User: The target is D-glycero-beta-D-manno-heptose-1,7-bisphosphate 7-phosphatase from Escherichia coli, and the design is a 63-residue minibinder.

Target sequence: MAKSVPAIFLDRDGTINVDHGYVHEIDNFEFIDGVIDAMRELKKMGFALVVVTNQSGIARGKFTEAQFETLTEWMDWSLADRDVDLDGIYYCPHHPQGSVEEFRQVCDCRKPHPGMLLSARDYLHIDMAASYMVGDKLEDMQAAVAANVGTKVLVRTGKPITPEAENAADWVLNSLADLPQAIKKQQKPAQ

Starting binder: QSGWRLVLFTFPVLDENGNLERVRFQFYFDDDDPDSGITPEEFQELRKLKKEGRKLYKKAKKQ

Predicted complex (target, then binder):
């Protein structure tokens, strides 16, 4: 059997950075307090870190793919300067109702479809049952279910949590910053 | 249904003069075109190169 690694699948907006809406410029990208330290700890604990983000703003003409790429390169290097090396960055630029023809489509990569998660699984040899999905929306939880990710984690740092999202999640945390300790508590059962 | 799954992957490497050079790779997956992306083996090789480049970058930055 090929060697596999557990992963933390991470939404971007509302999980890593503050969701200011259609964030596409460095000056508007704000890391959420404590998430960089948490991501570094998760790497130390043996997890691959994989960003999986819907970026329908590209299809909707709110910003260009080039602007997204420039911001993403900056984010990747900013994390690396803090000793957080991401193992993969996946995004979906599509929307079936997008105004930009190149990106107006139905696809298998846009969450809640599991395509980005499944590609990461195959390319990184991820043990999905030992892995976590962290996001702020129902679509994040649904993509994780469809990809057989072991633990669905909903965070309060983005969009308001809906009852449907809460019901689909295994854990609700105040922030990604709390995930390392939450995992450690699970590994040492309490009474 | 076809879709694109894009992976942005940046590799910092040193050039022949020892100056830091940033190398950007993008991968486009088109479900209808099996030749549009890279293989898992190629992706793993790029990940190794990224890790090695990061180590060199950190050494150069400390000097």
């Amino acid at each position: 059997m090929a060697k596999s690694v557990p992963a933390i699948f991470l939404d971007r907006d509302g999980t890593i950075n503050v969701d200011h809406g259609y964030v596409h410029e460095i000056d508007n990208f704000e890391f959420i307090d404590g998430v960089i330290d948490a991501m570094r700890e998760l790497k130390k604990m043996g997890f691959a870190l994989v960003v999986v983000t819907n970026q329908s703003g590209i299809a909707r003409g709110k910003f260009t793919e080039a602007q997204f790429e420039t911001l993403t390169e900056w984010m990747d290097w900013s994390l690396a300067d803090r000793d957080v090396d991401l193992d993969g960055i996946y995004y979906c630029p599509h929307h079936p109702q997008g105004s930009v023809e190149e990106f107006r489509q139905v696809c298998d990569c846009r969450k809640p479809h599991p395509g980005m998660l499944l590609s990461a699984r195959d390319y990184l040899h991820i043990d999905m049952a030992a892995s976590y999905m962290v996001g702020d929306k129902l679509e994040d939880m649904q993509a994780a279910v469809a990809a057989n990710v072991g633990t669905k984690v909903l965070v309060r740092t983005g969009k308001p949590i809906t009852p449907e999202a809460e019901n689909a999640a295994d854990w609700v945390l105040n922030s990604l910053a709390d995930l390392p300790q939450a995992i450690k508590k699970q590994q040492k059962p309490a009474q | 249904q076809s879709g694109w799954r894009l992976v942005l992957f940046t590799f910092p490497v040193l050039d022949e003069n020892g100056n830091l050079e940033r190398v950007r790779f993008q991968f486009y997956f088109d479900d209808d075109d099996p030749d549009s992306g890279i293989t898992p083996e190629e992706f793993q090789e790029l990940r190794k190169l990224k890790k090695e480049g990061r180590k060199l970058y950190k050494k150069a930055k400390k000097q």

Where does the binder sit?

Model: All structures and outcomes here are computed predictions, with no experimental measurement behind them. The site centres on the target's I89–Y91 strand, flanked by an acidic helix carrying E69, E73, D76 and W77 and another helix carrying Y123 and L124. The binder pairs its first strand with that target strand, while its second strand and its helix cover the surrounding surface. Each round is compared with the baseline, the best design so far.

User: What does L8V do in the binder's first strand?

Model: Predicted affinity is lower. Binder L8 rests against target E69 and T72 and forms a backbone hydrogen bond with I89. With valine, the binder has no reliable placement, possibly because the shorter, beta-branched side chain fits this spot poorly. L8 stays.

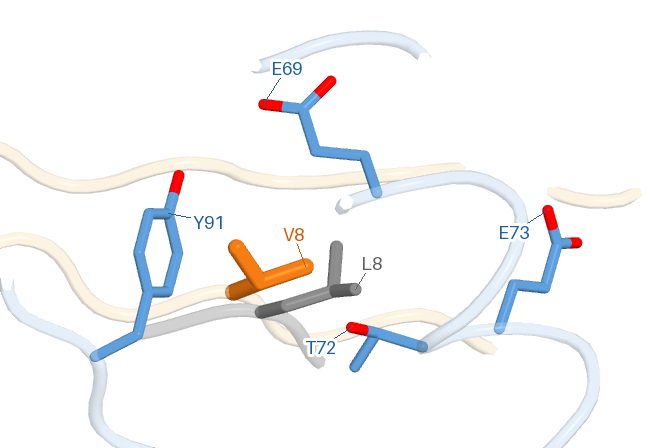
L8V is shown with the old side chain in gray, the new one in orange, and target E69, T72, E73 and Y91 in blue. Only one of the repeated predictions is pictured each time, with dashes for its possible hydrogen bonds; the discussion ignores those that don't recur across predictions.

User: And Q44H, in the binder's helix?

Model: Predicted binding is essentially unchanged, so Q44 stays. The glutamine hydrogen-bonds to the backbone of target Y123, whereas histidine finds no lasting partner. Elsewhere some salt bridges disappear and other contacts form, so that bond seems dispensable or easily offset.

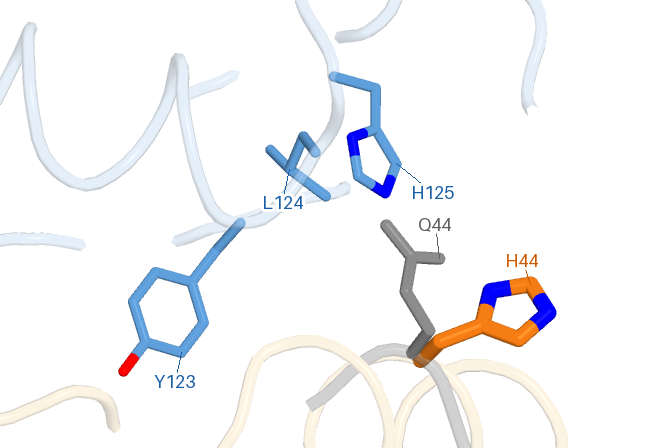
Q44H is shown beside target Y123, L124 and H125.

User: What about R22P, in the second strand?

Model: Predicted affinity is about the same. Binder R22 lies against target E73 and W77, forming a salt bridge with E73, while proline only grazes E73. New contacts between the binder's N-terminus and target Q105 may compensate. The substitution is not kept.

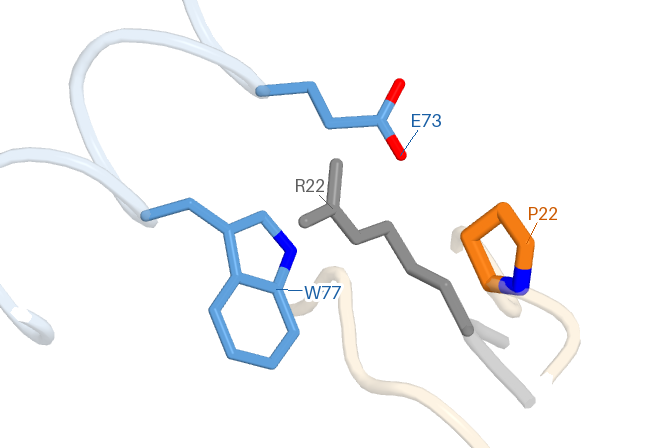
R22P appears with target E73 and W77.

User: How does Q26V fare on the same strand?

Model: It is expected to leave affinity much as it is. Binder Q26 touches and hydrogen-bonds to target E69. Valine's side chain cannot make that bond and merely brushes E69 and Y91, while the binder's N-terminus again picks up target Q105. The starting design remains the baseline.

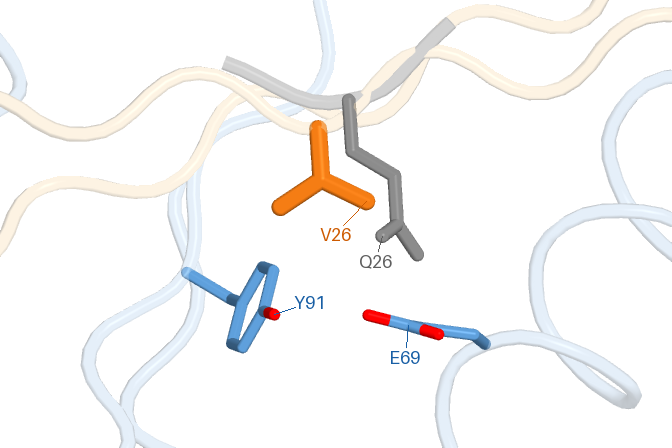
Q26V is drawn with target E69 and Y91.

User: What happens with R5T, in the first strand?

Model: Predicted binding is improved. Binder R5 only skims target Y91 and C109, but threonine settles against Y90 and M116. A compact, beta-branched residue suits a strand, and it probably fits this hydrophobic patch better than a long, charged one. R5T enters the baseline.

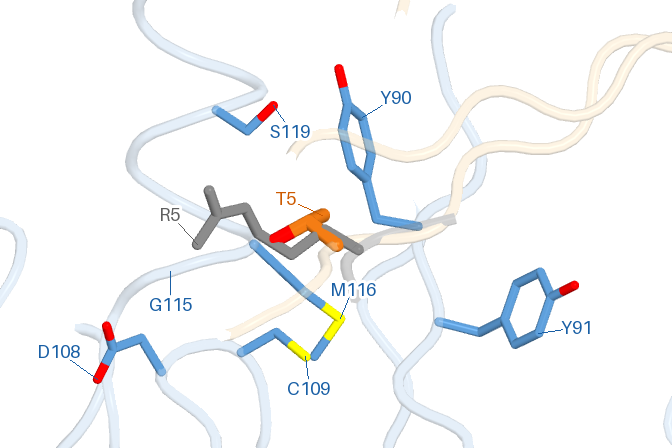
R5T is shown among target Y90, Y91, C109 and M116.

User: And T10K, further along that strand?

Model: Predicted affinity is much lower. Binder T10 contacts target E73 and hydrogen-bonds to W77, whereas the lysine variant has no dependable docked arrangement. A positive charge might seem suited to this acidic helix, but the long side chain may be hard to accommodate here. It is discarded.

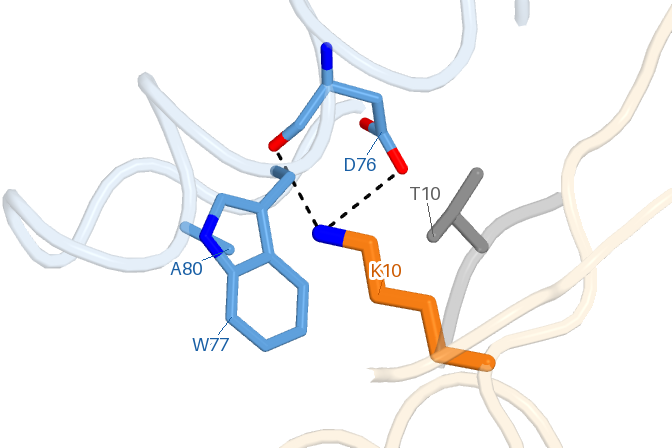
T10K is shown near target D76, W77 and A80, with the old binder superimposed on the new pose.

User: What comes of L6G+E21K+F29L, spread over both strands?

Model: The combination is expected to enhance affinity. Binder G6 keeps the backbone hydrogen bond to target Y91 while giving up leucine's packing against Y91 and P93. Binder L29 retains the contact with target Y123 and adds Y90, and position 21 has no stable contact before or after. Nearby, binder Q26 switches its hydrogen bond from target E69 to Y91, and binder Y28 gains one to target E65. The strands may seat better, though no single substitution can be credited. All three carry forward.

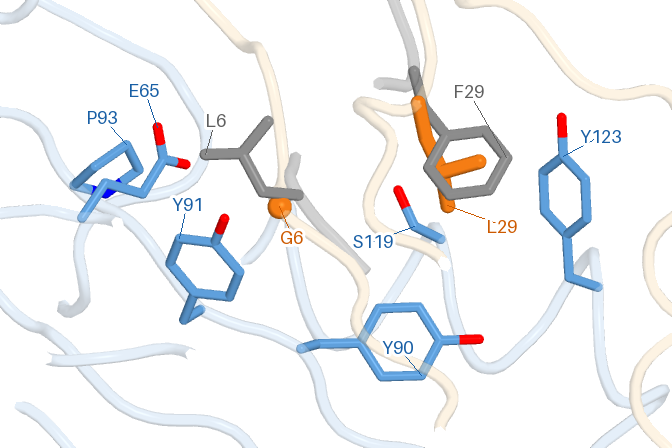
L6G and F29L appear with target E65, Y90, Y91, P93 and Y123.

User: How about T10H, in the first strand?

Model: Predicted affinity is much higher. Where threonine reaches target E73 and W77, histidine nestles against T72, E73, D76 and W77 and hydrogen-bonds to D76. Binder L8 also gains packing against target I89 and Y91, although some contacts with Y123 and a salt bridge to D87 are lost. Unlike lysine, histidine offers a flat, compact ring that can both pack and donate a hydrogen bond, which plausibly explains the difference. H10 joins the baseline.

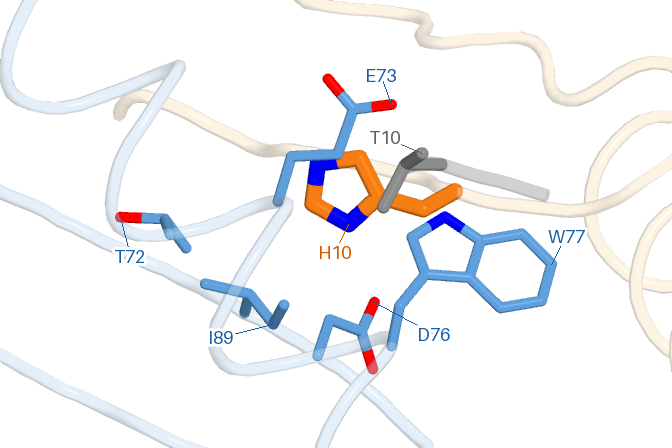
T10H is drawn among target T72, E73, D76, W77 and I89.

User: What does W4Y+R47L+K58R do, across the first strand and helix?

Model: Predicted binding is about unchanged. Either aromatic residue at binder position 4 makes only glancing contact around target P93 and H94. In the helix, L47 leans on target L124 as arginine does, and R58 preserves the salt bridge to target D85. Each replacement seems to do its predecessor's job, and none is adopted.

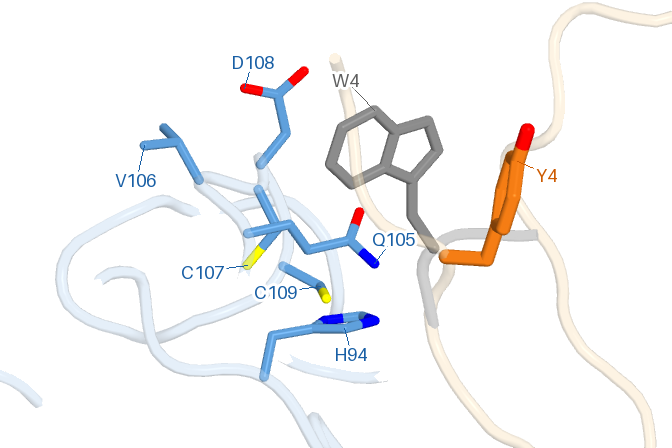
W4Y is shown near target H94 and the stretch from Q105 to C109.

User: And T5V+R24M+D31Y, in the two strands and a loop?

Model: This set is expected to reduce affinity sharply. Binder V5 still meets target Y90 and M116. M24 still touches target E69 but loses arginine's salt bridges to E69 and E73. In the loop, D31 hardly reaches the target, whereas Y31 lies against target D108, G115, L118 and S119. Binder H10 also loses contact with target W77. The lost charge pairing may outweigh the added packing, but this round does not isolate it. The baseline holds.

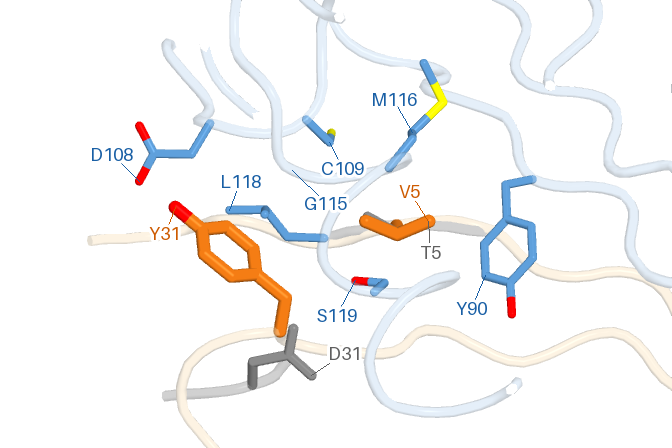
T5V and D31Y appear with target Y90, D108, G115, M116, L118 and S119.

User: What about L8I, in the first strand?

Model: Predicted binding is reduced. Isoleucine keeps the backbone bond to target I89 and the contacts with T72 and Y91, but trades packing against E69 and I89 for F68. Together with L8V, this suggests that the site prefers leucine's shape to a side chain that branches next to the backbone. L8 is retained.

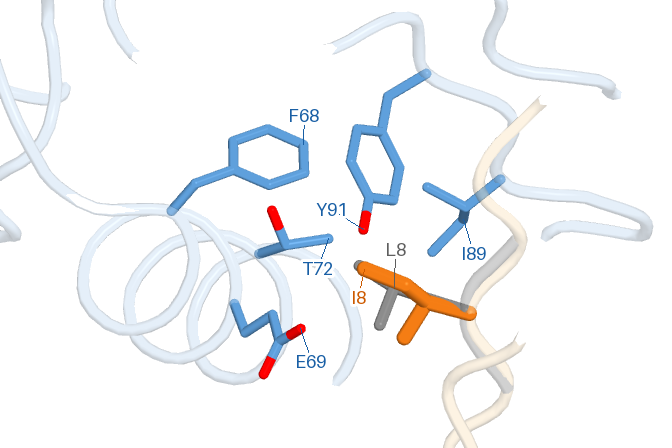
L8I is drawn with target F68, E69, T72, I89 and Y91.

User: How does R54K fare in the helix?

Model: Predicted affinity is far lower. Binder R54 forms salt bridges with both target D76 and D85. Lysine keeps D85 and hydrogen-bonds to the backbone of A80, but lets go of D76, and binder H10 loses its packing against target D76 and W77. Arginine's broad guanidinium group probably spans the acids in a way lysine's amine cannot, helping to seat H10. R54 stays.

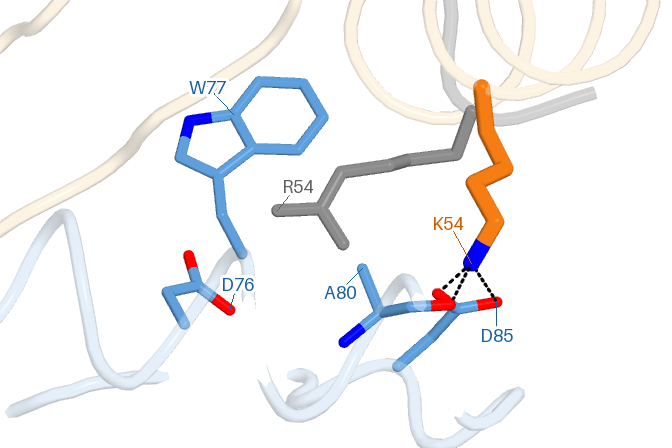
R54K is shown with target D76, W77, A80 and D85.

User: What follows from W4Y+R22F+Y57F, in both strands and the helix?

Model: Predicted binding is greatly reduced. Binder Y4 now rests on target H94, and F22 touches target E73 as well as W77. F57 keeps tyrosine's packing against target W77 and D81 and adds A80, but lacks the hydroxyl that bonds to D81. Meanwhile, binder H10 and P12 lose target W77, and binder R54 loses target D76. The new rings may disturb the arrangement around W77, though the blame cannot be assigned to one substitution. None is kept.

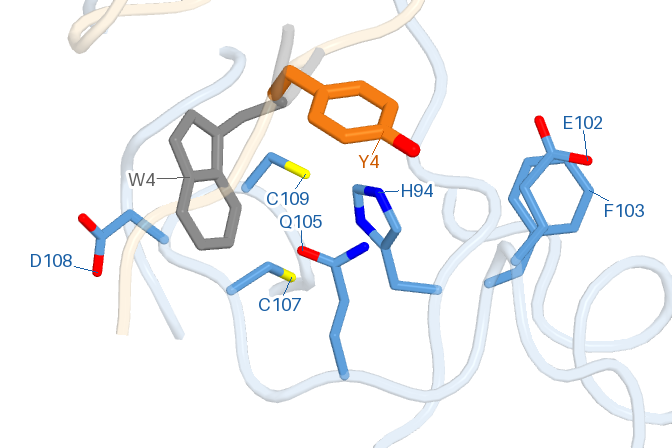
W4Y appears near target H94, F103, Q105 and C109.

User: And V7W, in the first strand?

Model: It is expected to reduce affinity severely. Binder V7 sits against target Y90, between the residues that hydrogen-bond to the target strand. With tryptophan, the binder cannot be placed with confidence, perhaps because the bulky ring obstructs strand pairing. V7 remains.

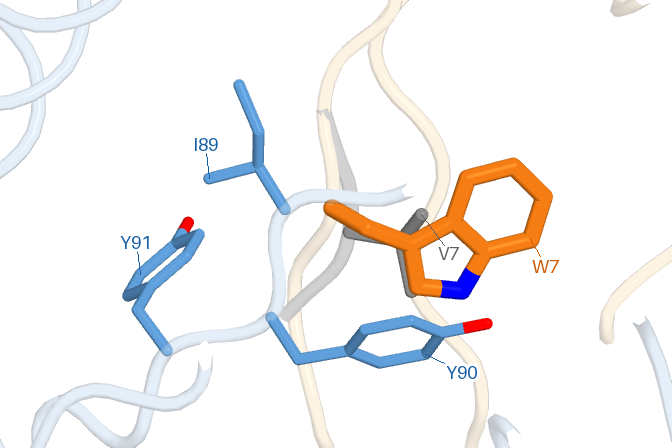
V7W is drawn beside target I89, Y90 and Y91.

User: What does Q1K+G6I+R22F do, at the N-terminus and in both strands?

Model: Predicted affinity is much lower. In the baseline, Q1 has no lasting contact, G6 pairs with the backbone of target Y91, and R22 lies on target W77. The variant has no trustworthy pose, so its contacts cannot explain the result. Crowding by isoleucine is one possibility, but both combinations containing R22F fare badly too. The baseline is unaltered.

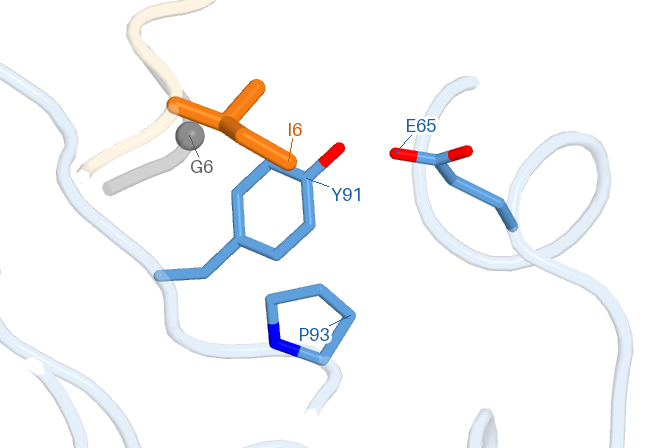
G6I is shown with target E65, Y91 and P93.

User: What about T5V alone?

Model: Predicted binding is practically unchanged, and T5 stays. Valine covers target Y90 and M116 just as threonine does, suggesting that shape matters more than the hydroxyl. This also points to R24M, D31Y or both as the likely trouble in T5V+R24M+D31Y.

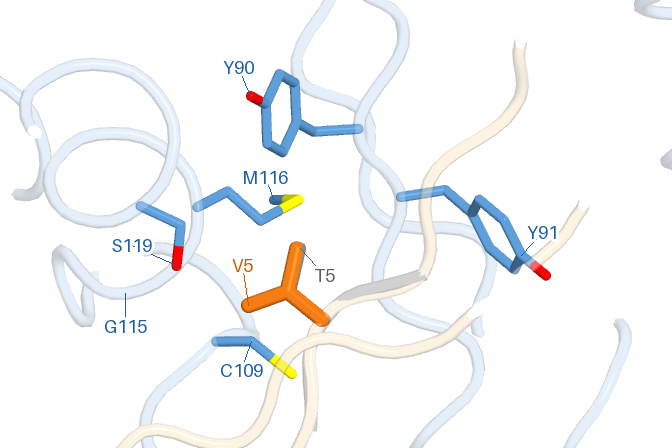
T5V appears among target Y90, Y91, G115 and M116.

User: How does L8V+R47L+R54L fare, in the first strand and helix?

Model: Predicted binding is strongly reduced. In the baseline, L8 fits between the target's strand and acidic helix, R47 touches target L124, and R54 bridges target D76 and D85. No convincing complex emerges for the variant. L8V is unfavorable in an earlier round and L54 cannot form salt bridges, so both are likelier causes than R47L, which is tolerated in another combination. The set is dropped.

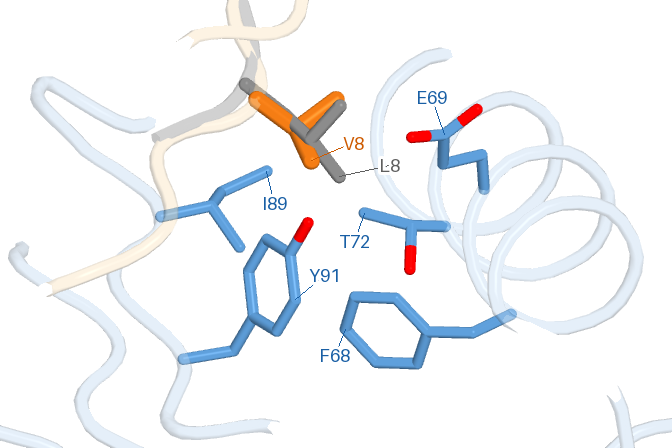
L8V is drawn with target F68, E69, T72, I89 and Y91.

User: Which design is best overall?

Model: It is the one carrying R5T+L6G+T10H+E21K+F29L, with much higher predicted affinity than the start and a confidently modelled interface.

Final binder: QSGWTGVLFHFPVLDENGNLKRVRFQFYLDDDDPDSGITPEEFQELRKLKKEGRKLYKKAKKQ

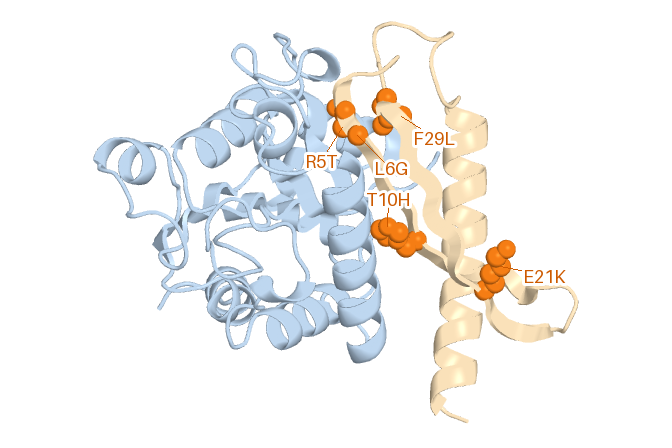
The whole final complex is shown with the target in pale blue, the binder in pale orange, and side chains that differ from the start as orange spheres.

User: What does this target want from a binder?

Model: The predictions favor a strand whose positions 6 and 8 pair with the backbone of target Y91 and I89. Along it, they prefer compact threonine or valine at 5 against target Y90 and M116, valine at 7, leucine at 8, and histidine at 10 against target D76 and W77. Binder G6 and L29 are supported only as part of a combination.

Around that strand, they favor arginine at binder position 54, spanning target D76 and D85. Binder R24, paired with target E69 and E73, and binder Y57, bonded to target D81, also look worth keeping, though neither is changed alone. Binder positions 22, 26 and 44 each tolerate a substitution in the starting design.

They argue against tryptophan at 7, beta-branched residues at 8, and lysine at 10 or 54. Even on this acidic surface, a positive charge appears to need a suitable shape, and extra peripheral contacts do not seem to make up for disturbed packing around target W77.